# Designing a minibinder against a DUF6429 family protein

The target is a DUF6429 family protein from Bradyrhizobium.

Target sequence: MATDNKKIDDAVLALLHLTLHDQSHASAGFAPEVLRRLHESGMIEDPEDADSIELTPDGLQRSKTLFSAMFTAPATDAPASGPAKYPAVSVDLADLGGEMWPILRRVSYAMSDADVDDAEIERYKDEVRESSDPVAVSRRWVNVQG

Starting binder: SDKKRFKLYLQILVKLYKRGATKKGLELAHEVFLASLGSKLKEKLRKIFKEFMKEDPDDPEKFVEKRLNQ

This is the structural model for those sequences.
Amino acid sequence: MATDNKKIDDAVLALLHLTLHDQSHASAGFAPEVLRRLHESGMIEDPEDADSIELTPDGLQRSKTLFSAMFTAPATDAPASGPAKYPAVSVDLADLGGEMWPILRRVSYAMSDADVDDAEIERYKDEVRESSDPVAVSRRWVNVQG
Amino acid sequence: SDKKRFKLYLQILVKLYKRGATKKGLELAHEVFLASLGSKLKEKLRKIFKEFMKEDPDDPEKFVEKRLNQ
């Protein structure tokens, strides 16, 4: 990865966003050379001997944008249309609050109980983990009651 | 400090997973983590990441905590 300093620095800045507390402070402990470069570019305050990393206003804005671009799926714009791939498999997801983990488990167990092929269940799990809307993904695969 | 970075990276892996980070995103974070570790902890992280992605754990905090104590 001969030209990866920019990619690594951007990824670390995005991960600082993930660890934010107290509005502008993030976890320390990332590689010192990366933090030094982020400081030199105006993204964070001096990281030397810091217990937590303080992001500058520019750093806060950029870290949020980078986190969204690098680590999250774009919002799906393809609503469920037509019957689910496995319409005989029914689940109720209303009590799960749209949370990916509980949805993934309930749907995958329902698919397994209906003897859906394991490779298909793994494909469903991959799609859910790559989506910002687990309920919408689930509707493409099974009958989501509601 | 290598050990401290290792602990931080496992905690970040859990946070990313719970936030619904994409598979591509988790792989990017993994590359970043590997770049900053010595060879012994680098190999340990590689094994843990492989297991994490395969097992799809119910309780990712417990999964990581168990491996930090080993």

All structures and changes in binding described here are computed predictions, and none has been measured.

## The binder's first two helices

The first mutant, G25Q in the binder's second helix, scores about level with the starting design, which remains the template. Glycine only grazes target M70 and F71, whereas glutamine rests on F71 and hydrogen-bonds to the backbone of target T72. Binder T22 meanwhile loses its backbone hydrogen bond to target F71, so gain and loss may cancel.

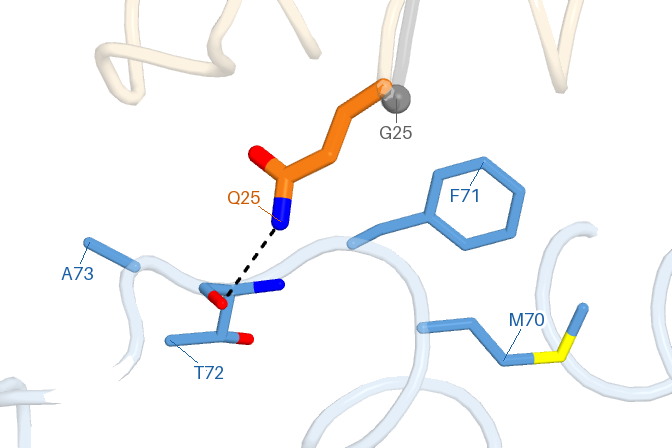
G25Q near target M70, F71 and T72, with the old binder laid onto the new pose, the old side chain gray, the new one orange and target residues blue. Dashes in these pictures mark polar contacts in a single prediction; only those that persist from model to model count as bonds in the text.

L16M, in the first helix, is predicted to bind more weakly and is dropped. Leucine lies against target L15, L18, F67 and F71, while methionine loses F67. A branched side chain probably fills this hydrophobic patch better than a flexible, unbranched one.

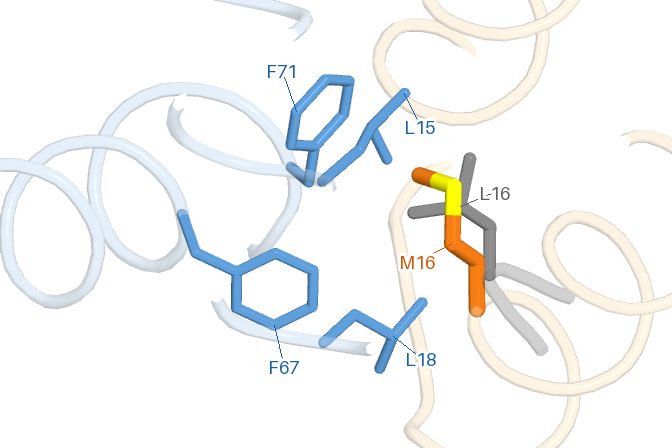
L16M among target L15, L18, F67 and F71.

Combining L8K, I12V, L16Y and F33I gives a mutant that scores far below the template and has no reliable pose. All four original residues touch hydrophobic target side chains, including L15 and F30. Adding charge and resizing the packing residues may spoil that fit, but no single mutation can be blamed.

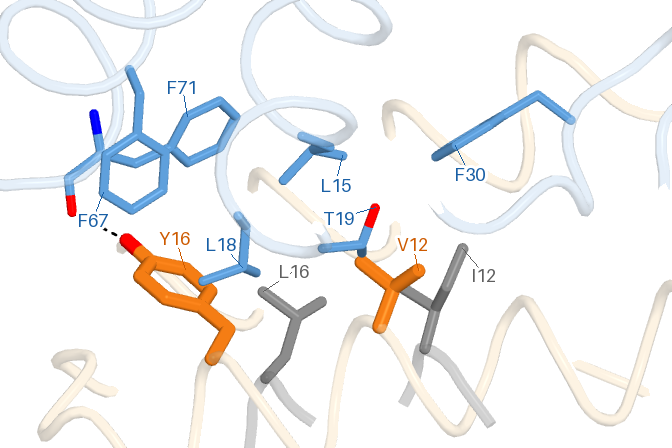
L16Y and I12V with target L15, L18, F30 and F71.

G25D scores below the template. Aspartate touches target F71, but the binder shifts and its T22 loses hold of target F71, T72 and A73. Unlike glutamine, aspartate has no side-chain donor to offer a backbone carbonyl, which may leave that loss uncompensated.

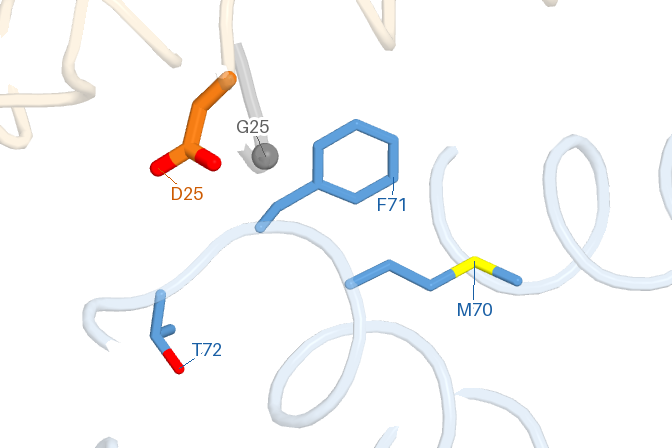
G25D beside target M70, F71 and T72.

With K15R, Y17M, K23M and L28E together, predicted binding weakens. Binder R15 still meets target L18, but position 17 loses target R129 and position 23 loses target E130. Binder L28 lies against target K7, A11, M70 and F71, whereas glutamate only brushes the last two. Putting a charge on that largely nonpolar surface is one plausible cost.

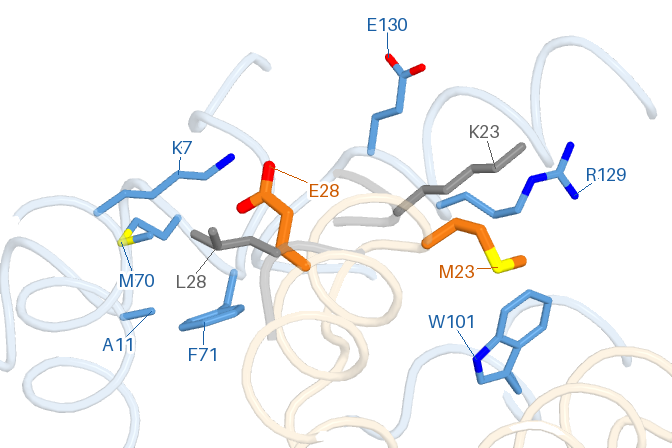
L28E and K23M with target K7, A11, M70, F71 and E130.

## The loop beside target I8

A35L scores above the template and replaces it. Alanine, in the loop after the second helix, scarcely reaches target I8, while leucine packs against it. The added hydrophobic contact is the likely benefit, although other contacts also rearrange: binder V32 gains target L15, and binder Y9 hydrogen-bonds to the backbone of target G29.

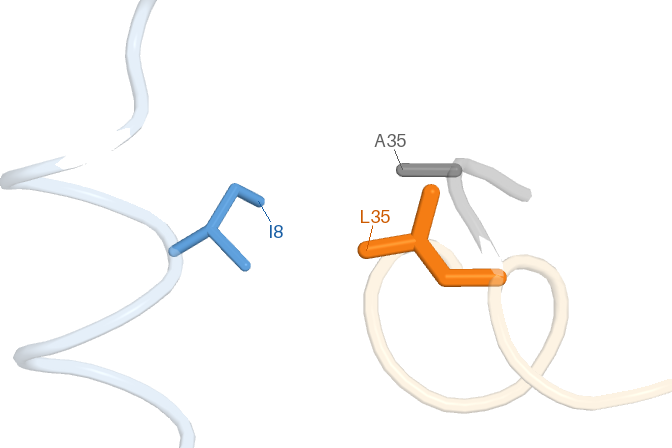
A35L beside target I8.

## Around target G29 and F71

On this template, which carries L35, G25Q is predicted to bind more weakly and is set aside. Glutamine hydrogen-bonds to the backbone of target M70 and T72, but binder Y9 loses target G29 and F30, and binder L8 moves from target S27 onto those two. Good local bonds can apparently be outweighed by changes elsewhere.

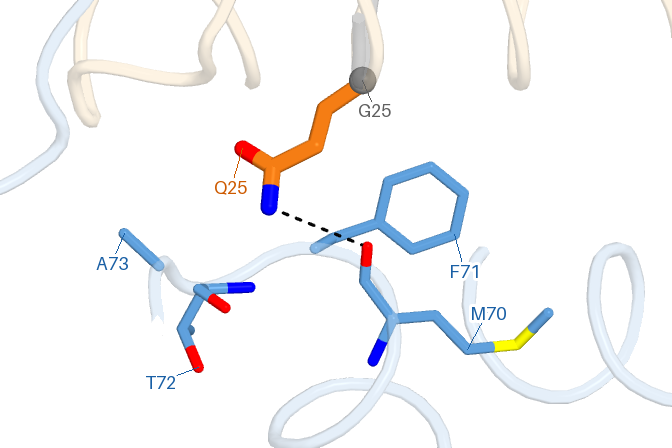
G25Q near target M70, F71 and T72, with the old binder laid onto the new pose.

The mutant combining L8N, G25Q, F33Q and E61D is predicted to bind more tightly, and all four mutations enter the template. Where leucine only rested on target S27, binder N8 hydrogen-bonds to it and to the backbone of target G29. Binder Q25 bonds to the backbone of target M70 and T72, Q33 settles on target F30, and position 61 still makes no lasting contact. The pose shifts, bringing binder R5 onto target G29, F30 and A31, with a hydrogen bond to the G29 backbone.

Amide side chains suit exposed loop backbone, which may explain the gain. Since G25Q alone does not help, its partners evidently matter, but their shares cannot be separated.

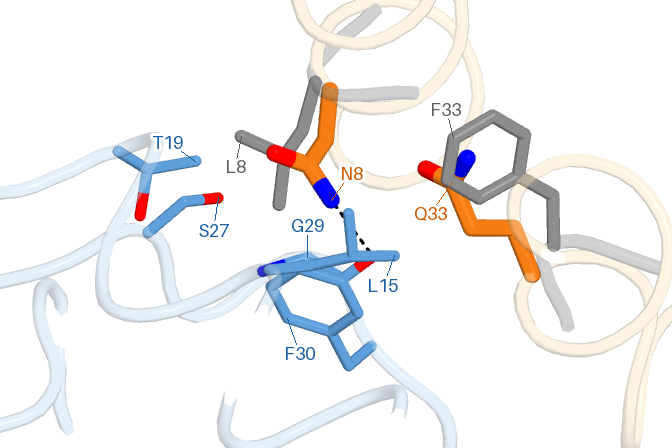
L8N and F33Q near target S27, G29 and F30, with the old binder laid onto the new pose.

R19E, Q25K, L28M and D58E together score below the new template. Binder position 19 lets go of target L18 and F67, K25 lacks glutamine's backbone bonds, and M28 trades target A11 for M70. A new contact between binder E58 and target R105 does not appear to make up the difference.

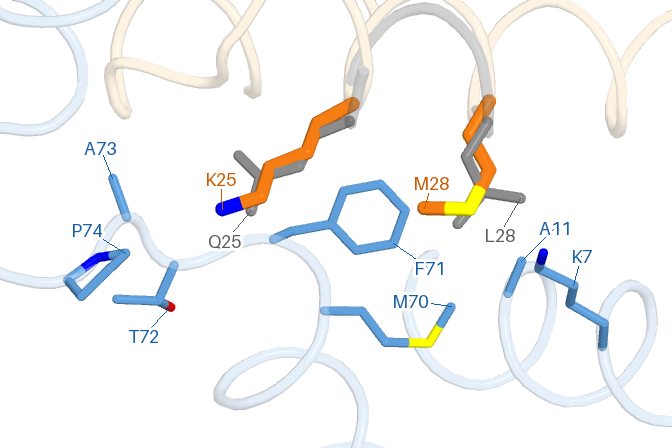
Q25K and L28M with target A11, M70, F71 and T72.

Predicted binding is far weaker for K4R, R5I, G20D and Q25L, and no dependable pose emerges. Binder K4 and G20 hardly touch the target in the template, but R5 and Q25 hydrogen-bond to separate stretches of its backbone. Isoleucine and leucine side chains cannot do so, and removing both anchors may explain the result.

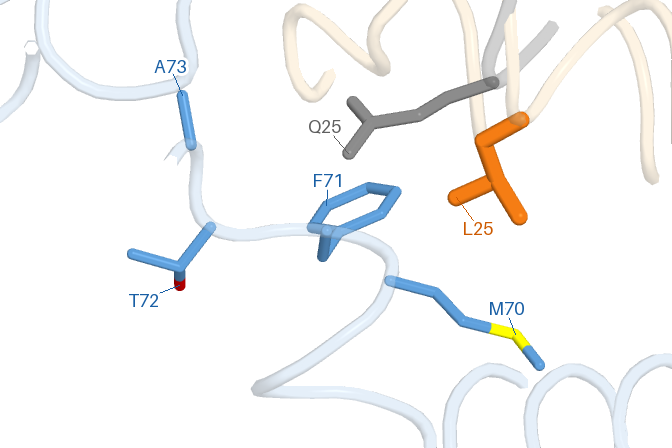
Q25L with target M70, F71, T72 and A73.

## The loop between the first two helices

T22R leaves the score essentially unchanged and is not kept. In this template threonine no longer makes a steady contact. Arginine reaches target P74 and E130, but these peripheral contacts seem to add little.

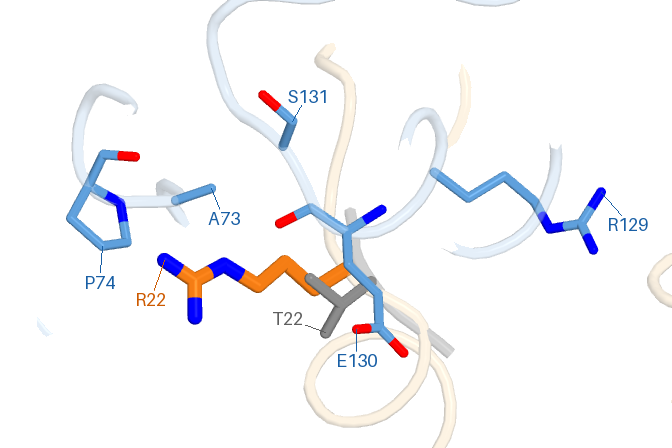
T22R near target P74, R129 and E130.

T22D also scores about the same, and the template stands. Aspartate, like threonine, has no regular partner on the target. Tolerance of either charge suggests that position 22 matters little in this pose.

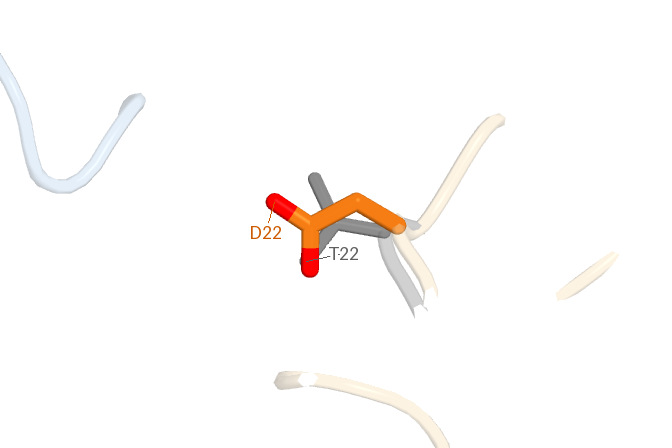
T22D, with the old binder laid onto the new pose and no target residue close enough to draw.

## The face around target F30 and its margins

A mutant carrying R5M, N8L, L28Y and A29L scores far below the template. Binder positions 5 and 8 keep some packing but lose their hydrogen bonds to the target's S27–G29 loop. The bulkier Y28 and L29 give up target A11 and F71 respectively, and binder V32 leaves target I8 and V12. Both lost bonds and crowding could contribute.

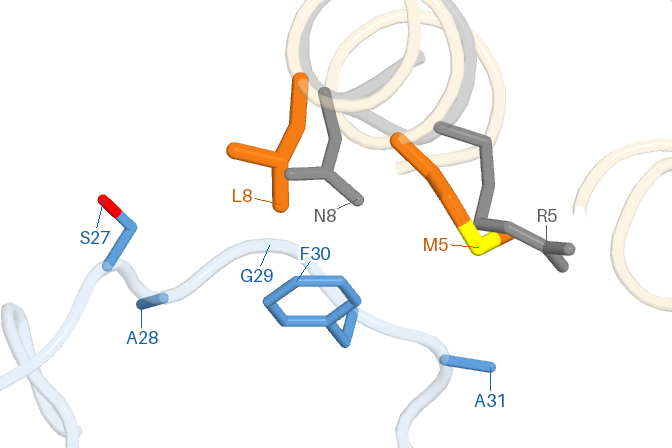
N8L and R5M along target S27 to A31, with the old binder laid onto the new pose.

I12L, K15H, E31R and Q33L together are predicted to bind much more weakly. Binder I12 spans target L15, L18, T19 and F30, but leucine retains only L18. Binder H15 keeps target L18, R31 stays uninvolved, and L33 adds target L15. The pose moves, and binder N8 loses its bond to target S27. Isoleucine's shape may matter here, though this mutant does not isolate it.

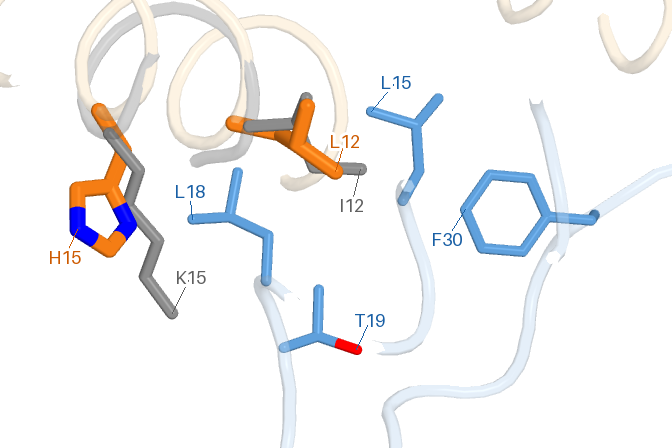
I12L and K15H with target L15, L18, T19 and F30.

L41M, in the third helix, makes no clear difference to the score and is not adopted. Neither side chain steadily touches the target. Binder S36 loses its hydrogen bond to target E33, which suggests that this bond is dispensable.

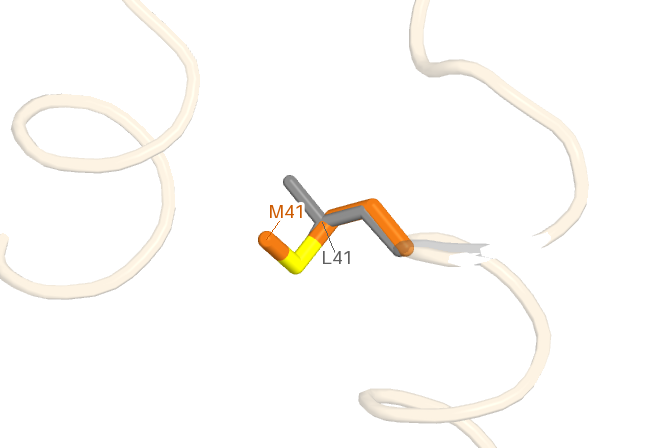
L41M, with the old binder laid onto the new pose and no target residue close enough to draw.

The combination K4Y, R5F, V32I and D56P scores below the template despite new contacts. Binder Y4 bonds to the backbone of target A28 and D51, and P56 meets target W101 and R105. However, F5 loses arginine's bond to target G29, I32 loses target V12, and I12 loses target L15. Gains at the edge seem unable to repay these more central losses.

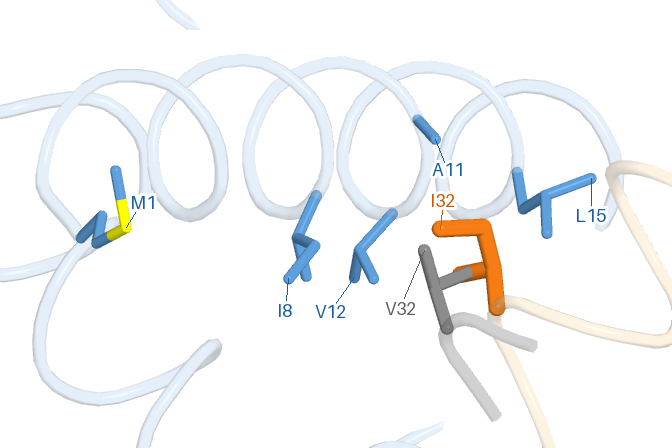
V32I with target I8, A11, V12 and L15.

For N8L, K18E, Q33F and D56N, predicted binding is much weaker. Binder positions 18 and 56 have little or no contact before or after, and F33 still rests on target F30. Leucine at position 8 forfeits asparagine's hydrogen bonds, and in the shifted pose binder R5 loses its bond to target G29. The two residues may support each other on this loop.

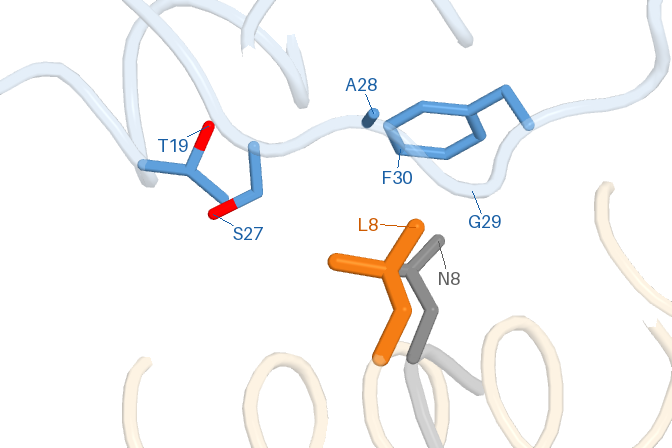
N8L beside target S27, G29 and F30.

R5Q alone scores below the template. Arginine bonds to the backbone of target G29 and lies along F30 and A31, whereas glutamine merely skims G29. Polarity is apparently not enough, and arginine's reach probably matters.

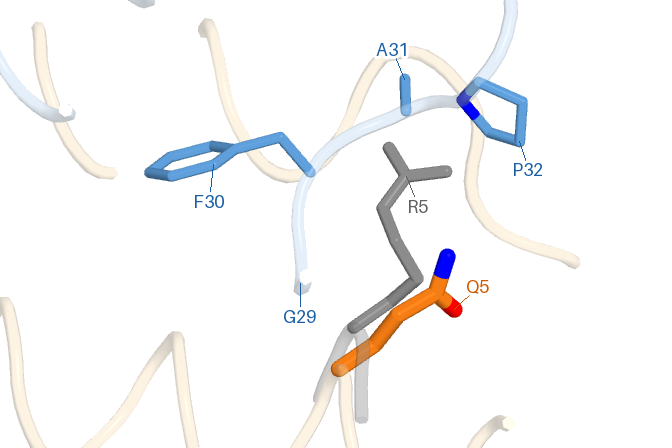
R5Q near target G29, F30 and A31.

N8L, Q25G, Q33F and L35K together fall far below the template in score. Three of these restore starting residues, removing the hydrogen bonds made by binder N8 and Q25, while R5 loses its packing on the target loop. Binder K35 still touches target I8 but brings a charge to a hydrophobic partner. Binder T22 regains its backbone bond to target F71, apparently without compensating.

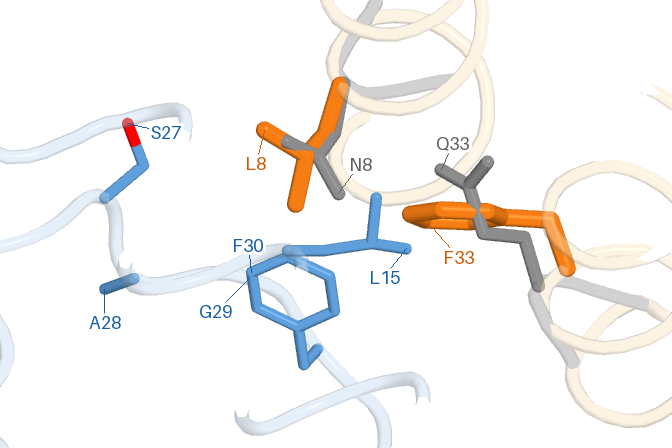
N8L and Q33F near target L15, S27, G29 and F30, with the old binder laid onto the new pose.

## What the target asks of a binder

The best design carries L8N, G25Q, F33Q, A35L and E61D. It scores far above the start, and its interface is predicted with confidence.

Final binder: SDKKRFKNYLQILVKLYKRGATKKQLELAHEVQLLSLGSKLKEKLRKIFKEFMKEDPDDPDKFVEKRLNQ

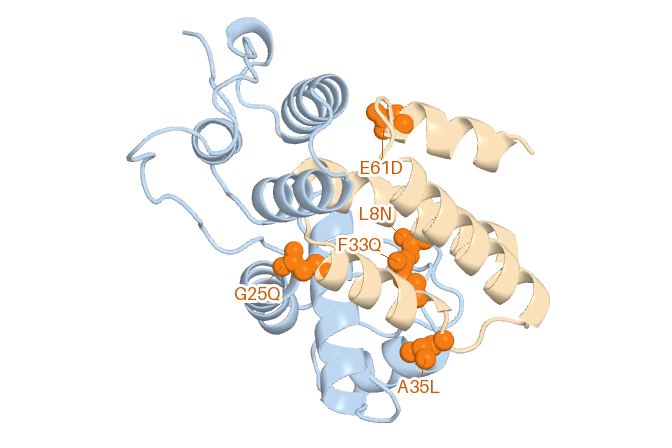
The final complex, with the target pale blue, the binder pale orange and side chains that differ from the start shown as orange spheres.

The predictions favor a hydrophobic center flanked by hydrogen bonds to the target's backbone. In the center, binder I12 and L16 cover target L15, L18, F30, F67 and F71, with K15 and R19 also lying against target L18. Binder L28, A29 and V32 extend the packing toward target I8, A11 and V12. Single mutations support leucine at positions 16 and 35, the latter against target I8.

On one flank, the predictions favor a long arginine at binder position 5 and an asparagine at 8 for the target's S27–A31 loop, with Q33 on target F30. On the other, binder Q25 bonds to the backbone of target M70 and T72, though it appears in an improved design only alongside other mutations.

They disfavor aspartate at 25 and, on evidence from combined mutants, nonpolar replacements for the hydrogen-bonding residues and added charge or bulk in the center. Binder positions 22 and 41 tolerate the changes tried, and extra contacts near target P74, R105 and E130 bring no evident predicted gain.